Target, an antibiotic biosynthesis monooxygenase from Myxococcia (possibly one domain of it): MPDSRVRVVARFAVKPEFIDAFIEAARRTMVEPTLGEPGCIEYDLCQDQAEPGRFAMIETWESADALAVHLAQESLQQAVGALMHMAAEPPTVQRLASISSAD

Starting nanobody: QVQLVESGGGLVQAGGSLRLSCAASGFSIDGANSRWYRQAPGKEREWVAAINGFSDMLYYADSVKGRFTISRDNAKNTVYLQMNSLKPEDTAVYYCNVQDTRRASGNDRYWGQGTQVTVSA

Predicted structure:
Amino acid sequence: MPDSRVRVVARFAVKPEFIDAFIEAARRTMVEPTLGEPGCIEYDLCQDQAEPGRFAMIETWESADALAVHLAQESLQQAVGALMHMAAEPPTVQRLASISSAD
Amino acid sequence: QVQLVESGGGLVQAGGSLRLSCAASGFSIDGANSRWYRQAPGKEREWVAAINGFSDMLYYADSVKGRFTISRDNAKNTVYLQMNSLKPEDTAVYYCNVQDTRRASGNDRYWGQGTQVTVSA
């Protein structure tokens, strides 16, 4: 059967004075709640090793439907909105199909 | 050839409204990340509003939340910024920016030339 999993990379650019606050808030309001969601396989907040203000959320979802449910949650929208004053640039999101793990 | 053209700027009194348009040509904005930035005299360019290309999630700077609305019309290949309850501190040149995340090459951001918004007291 075809792999129904969806990969996502969400990127954040955070102002230098907000780096520690962003990590704490994003873990509490985005990572912890999302790990408990149906269809969440991976949800990992990662920091760029060279540029400490740059972050990526590395995500794997069981299906496009599971991702759609996640994105529609009002609590997620509120959590992201509350972090925007820390952002040096607006977040970006890229949705990906796995090539190498589709077997 | 990729081009972004902003329009809709002008002079307006405080409390008024303006709608900015950003017409794209040479590529589709469907699936791309679209943003509005502004630059006031003597200040650095700052992001104002953004719409995610595939999830339609909206982002706003705190200074404009509740007053500005970003939207996209894929049929017209155009991004909009509805600006309500305008204040003198909103005076700036407004720039459209589109980031095409589908390209493998490095820099895939496109900028318009800007449109002036002036809000008088």

The site combined a helical face of the target (L71, V80, G81, M84, H85), a loop from A87 to P91, and a strand from T92 to R95. With both chains numbered sequentially, not by an antibody scheme, the nanobody's framework residue W47 lay against target M84, E89 and P90 and hydrogen-bonded to the A87 backbone. In CDR2, A50 met target P90, F54 lay along V93 to R95, and Y59 covered V80, M84 and P91. The backbone of T101, in CDR3, hydrogen-bonded to target Q94.

All structures and effects described here were computed, and none was confirmed by experiment. Each design was made from the best one so far, called the baseline, and compared with it.

The first design, D100G+T101G+R109N, left predicted affinity essentially unchanged. Of these CDR3 residues, D100 had made no persistent contact and R109 had only grazed target E89. None of the replacements engaged the target, and the bond from position 101 to Q94 disappeared, which suggested that this stretch contributed little. The starting nanobody remained the baseline.

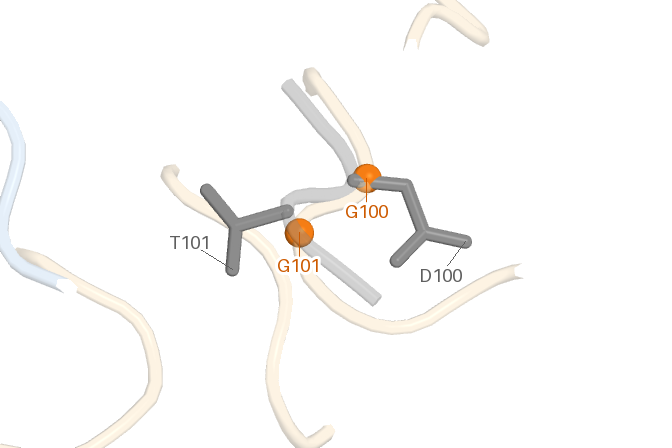
T101G and D100G, with no target residue near enough to draw; in the close-ups, old side chains are gray, new ones orange and target residues blue. Each close-up shows one of several predicted models, with close polar atoms joined by dashes; a bond that most other predictions lack is treated as absent in the text.

For T101W, the predicted effect was neutral. The indole rested against target R11 and Q94 in place of the backbone hydrogen bond, while binder M57 lost contact with V80. The gains and losses may have cancelled, and the mutation was not kept.

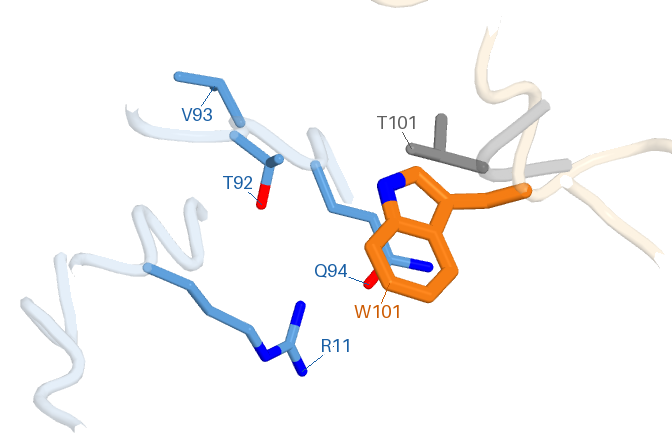
T101W with target R11, T92, V93 and Q94.

A50L was predicted to destabilize the complex severely. The alanine's methyl group had sat directly against target P90, and with leucine the nanobody could not be placed reliably. A likely explanation is that the proline ring left no room for a longer, branched side chain, so A50 stayed.

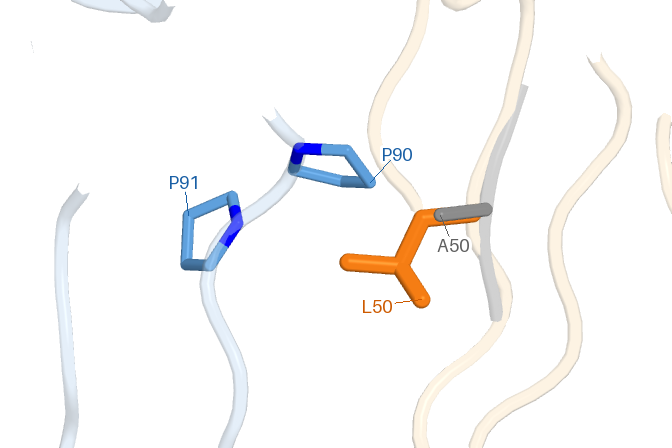
A50L, laid onto the baseline's pose, with target P90 and P91.

F54Y was expected to enhance affinity. Phenylalanine had lain along target V93, Q94 and R95. Tyrosine kept the contacts with V93 and R95 and added a hydrogen bond to the R95 backbone, as its hydroxyl allows. Nearby, binder N33 came against T92, and D56 reached L71 and formed a salt bridge with R95. The benefit probably came from better polar pairing around R95, and this design became the baseline.

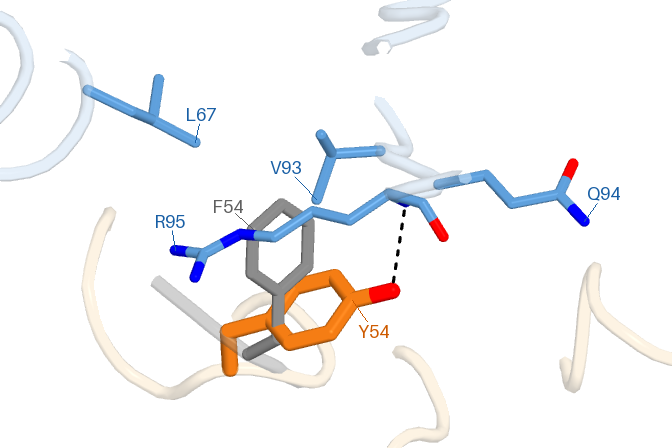
F54Y with target L67, V93, Q94 and R95.

Y54Q+Y59S+T101L gave a much poorer predicted binder. It removed the ring beside target V93 and R95 and the ring covering V80, M84 and P91, and it also changed T101, now only loosely touching the strand. No dependable binding mode emerged. A small polar serine seems ill suited to that hydrophobic patch, but the three effects could not be separated, and none of the mutations was kept.

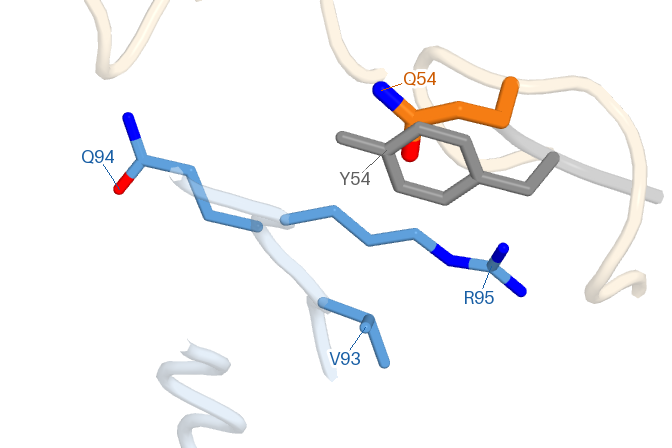
Y54Q with target V93, Q94 and R95.

The predicted effect of N33F+Y59F+R109T was strongly negative. F33, in CDR1, added target P90 to the T92 contact that asparagine had made, and F59 touched the same residues as tyrosine. However, T109 lost the salt bridge that R109 made with target E89 in this baseline, and binder D56 left L71. Those losses or crowding by F33 may have been responsible, though the contacts did not clearly explain so large a drop. The F54Y baseline stood.

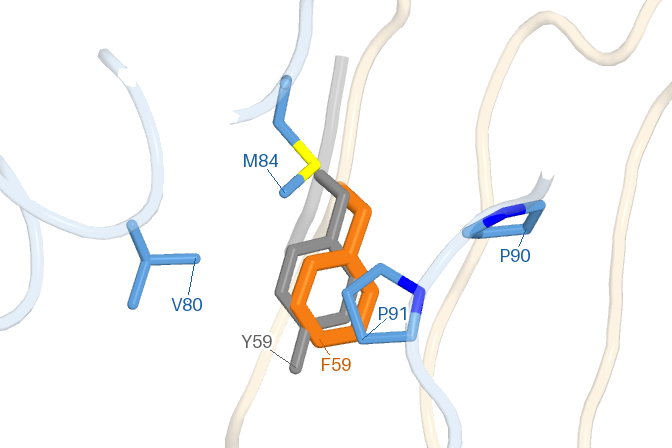
Y59F with target V80, M84, P90 and P91.

With I29L+Y54G+M57R, the nanobody was expected to be a far weaker binder. I29 had made no lasting contact, but Y54 had engaged target V93 and R95, and M57 had rested on L71 and V80. The model found no convincing arrangement for the variant, which was discarded. Glycine offers no side chain to the strand, and arginine brings a charge to a nonpolar surface, so either could have contributed.

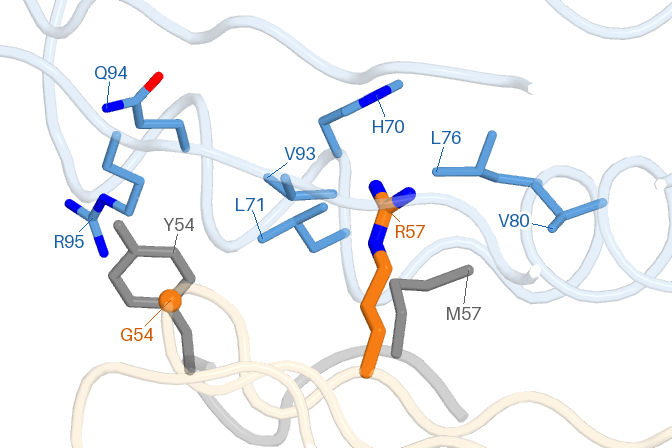
M57R and Y54G with target residues including L71, V80, V93 and R95.

Y59W on its own was expected to reduce affinity. Tryptophan covered target V80, M84 and P91, as tyrosine had. Binder N33 gained a hydrogen bond to the V93 backbone and R102 reached Q94, but W47 lost its bond to the A87 backbone. In this setting the larger ring may have nudged the nanobody away from the target loop, and the baseline kept its tyrosine.

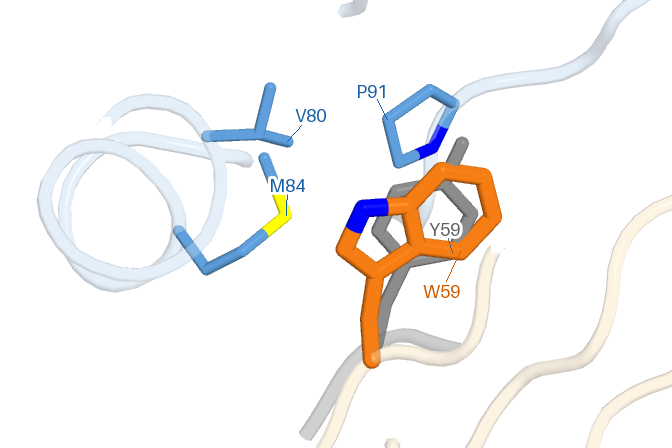
Y59W with target V80, M84 and P91.

At the same position, Y59R was predicted to be strongly destabilizing. The tyrosine's contacts with target V80, M84 and P91 gave way to a complex too uncertain to interpret. Because this was a single mutation, it pointed directly to position 59, where a flexible, charged side chain was presumably a poor cover for hydrophobic residues. It was not kept.

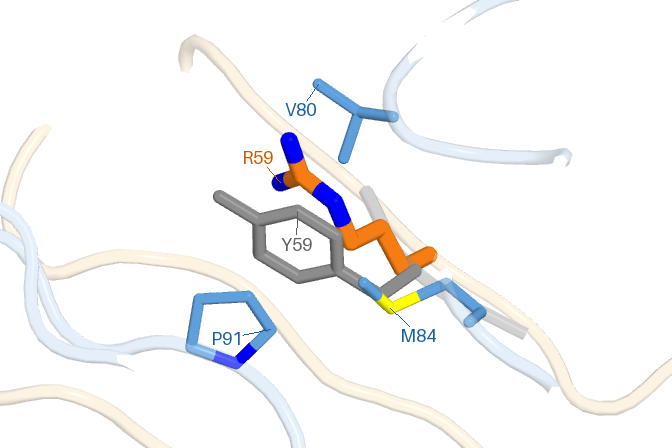
Y59R with target V80, M84 and P91.

N33Q+Y54D+Y59W produced a better predicted binder. Where N33 had touched target T92, the longer Q33 hydrogen-bonded to the P91 backbone. D54 traded the tyrosine's ring contacts and hydrogen bond for a salt bridge with R95, joining D56 at that arginine. W59 kept M84 and P91 but exchanged V80 for V93. Binder M57 likewise moved from V80 to V93, and D56 left L71.

Since Y59W alone had been unfavorable, the gain seemed to depend on one or both of its companions, perhaps through a shift toward the target strand. No single mutation could be credited, and all three entered the new baseline.

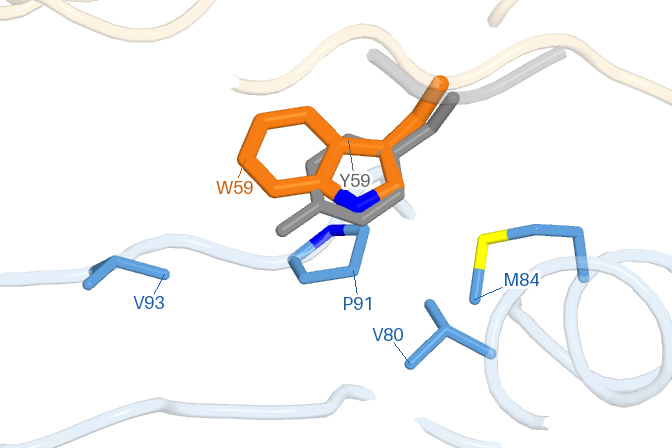
Y59W with target V80, M84, P91 and V93.

D54Y+W59L+T101Y was expected to reduce affinity sharply. Y54 recovered its earlier contacts with target V93 and R95 at the cost of the salt bridge. L59 still touched M84 and P91 but not V93, and Y101 leaned on T92, as did Q33, instead of bonding to Q94. Binder W47 also lost its bond to A87, and M57 lost L71 and V93. The hydrophobic center appeared to have loosened, possibly because leucine was too small, and the baseline was retained.

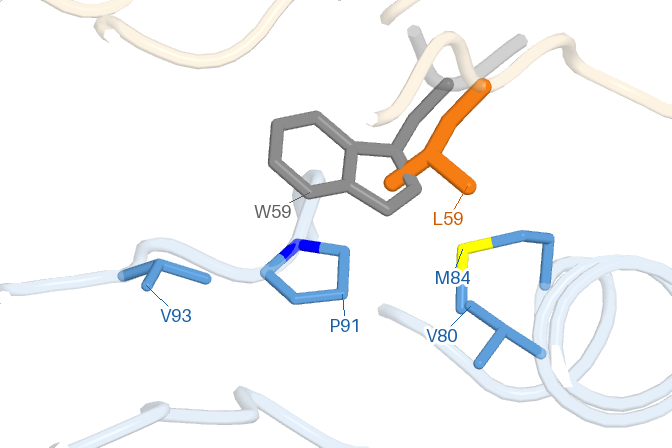
W59L with target V80, M84, P91 and V93.

For Q33I+N52V+T101S, the predicted effect was heavily negative. In the baseline, Q33 had bonded to the target's P91 backbone, N52 had brushed R95 and T101 had bonded to Q94. The variant had no well-defined position on the target and was set aside. Isoleucine cannot make a side-chain hydrogen bond, which offered one plausible cause among the three changes.

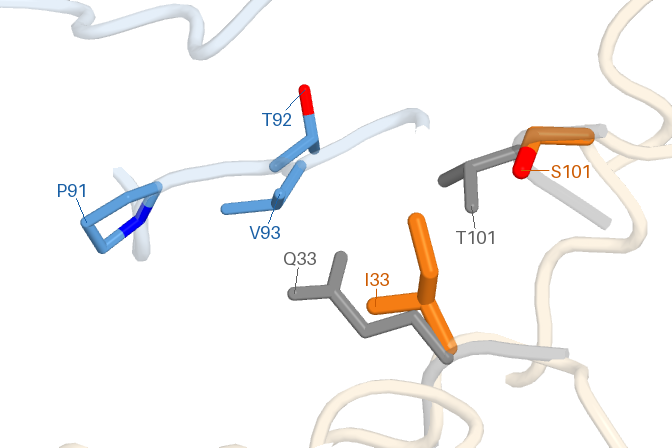
T101S and Q33I, laid onto the baseline's pose, with target P91, T92 and V93.

S28T+D54E+D56S was also a much poorer predicted binder. Position 28 made no steady contact before or after, and E54 preserved the salt bridge with target R95. S56 lost its own bridge and only skimmed L71 and Q77. Although binder T101 gained a bond to the V93 backbone, R35 left P90 and M57 left L71 and V93. Losing the charge at 56 may have mattered, as may the longer reach of glutamate at 54. The baseline did not change.

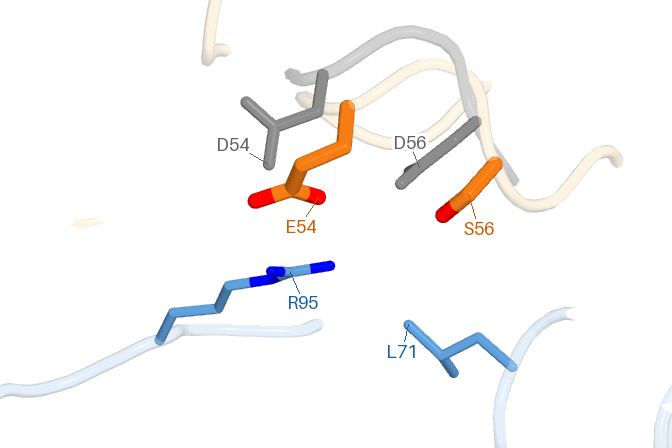
D56S and D54E with target L71 and R95.

D54T was expected to bind about as well as the baseline. Threonine replaced the salt bridge to target R95 with a hydrogen bond to the same residue. With D56 still present, a short polar partner was apparently enough at position 54. Without a gain, D54 stayed.

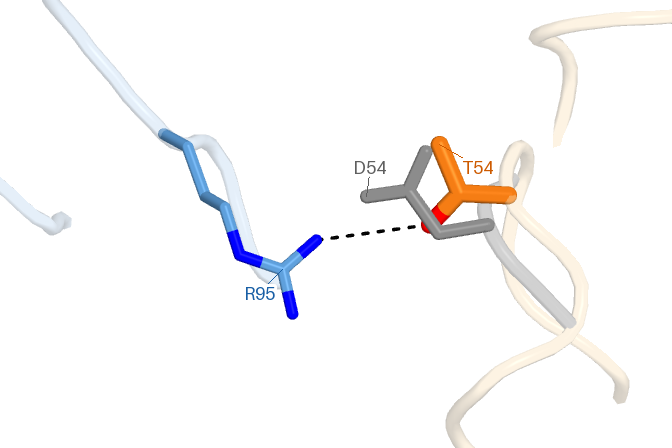
D54T with target R95.

Q33Y was predicted to destabilize the complex greatly. Glutamine had reached the target's P91 backbone with a slim, flexible amide, whereas the tyrosine variant yielded no trustworthy complex. The rigid ring probably did not fit there, in line with the earlier design containing F33, and Q33 was retained.

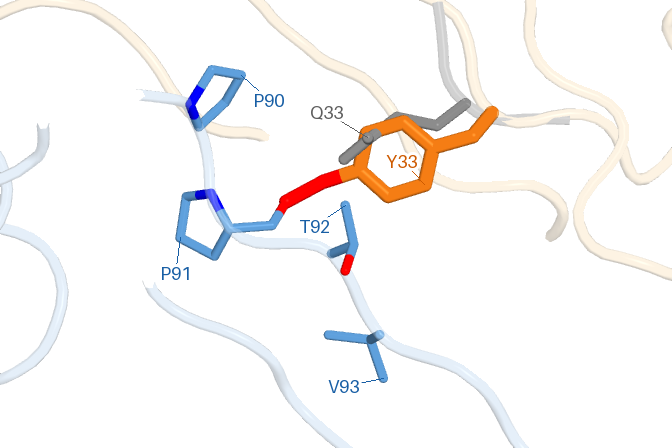
Q33Y with target P90, P91, T92 and V93.

Q33H+D54E+M57R was expected to be a far weaker binder. It altered the residue bonding to target P91, lengthened the acid paired with R95, and put a charge where methionine had met L71 and V93. The binding mode was unresolved, so the cause could not be assigned, and the design was dropped.

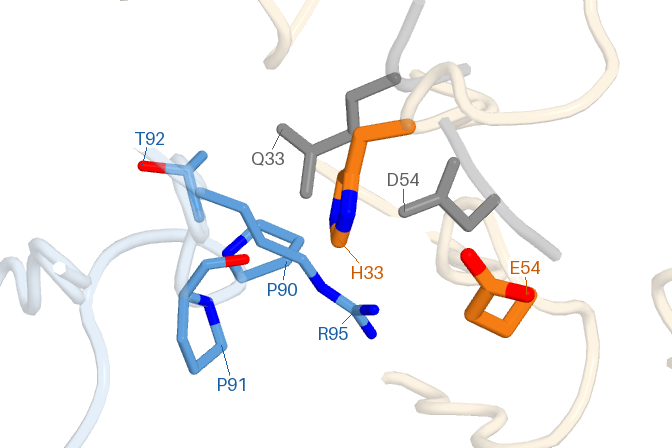
Q33H and D54E with target P90, P91, T92 and R95.

The best design overall therefore carried N33Q+F54D+Y59W relative to the start, with position 54 having passed through tyrosine. It was a much better predicted binder than the starting nanobody, although its modelled interface was only moderately confident.

Final nanobody: QVQLVESGGGLVQAGGSLRLSCAASGFSIDGAQSRWYRQAPGKEREWVAAINGDSDMLWYADSVKGRFTISRDNAKNTVYLQMNSLKPEDTAVYYCNVQDTRRASGNDRYWGQGTQVTVSA

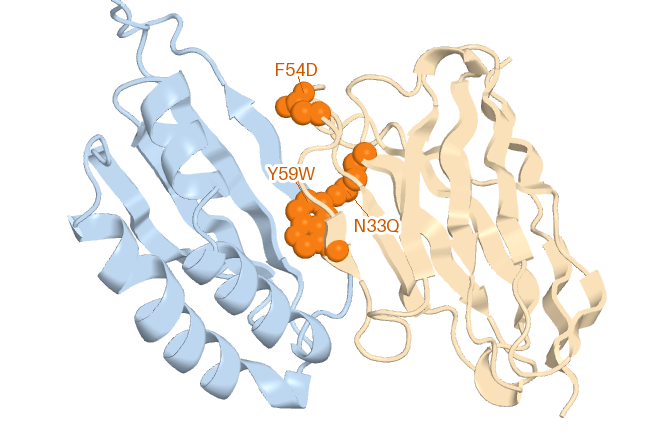
The final complex, with the target pale blue, the binder pale orange and the side chains that differ from the start as orange spheres.

Against this target, the predictions favored a hydrophobic center flanked by well-placed polar groups. Binder W47, M57 and W59 covered target L71, M84, P90, P91 and V93, with a small A50 against P90. Position 59 favored a large aromatic residue, with tryptophan succeeding only alongside Q33 and D54. At the edges, the favored arrangement was a slim amide at 33 for the target's P91 backbone, aspartate at 56 for R95, and aspartate or threonine at 54 for the same arginine. CDR3 position 101 tolerated very different side chains without a predicted gain.

The clearest changes to avoid were leucine at 50, tyrosine at 33 and arginine at 59, each predicted to be highly damaging alone. Other rings or isoleucine at 33, arginine at 57, smaller residues at 59, glutamate at 54 and loss of D56 were also disfavored, but only in combination with other mutations, so those warnings are less certain.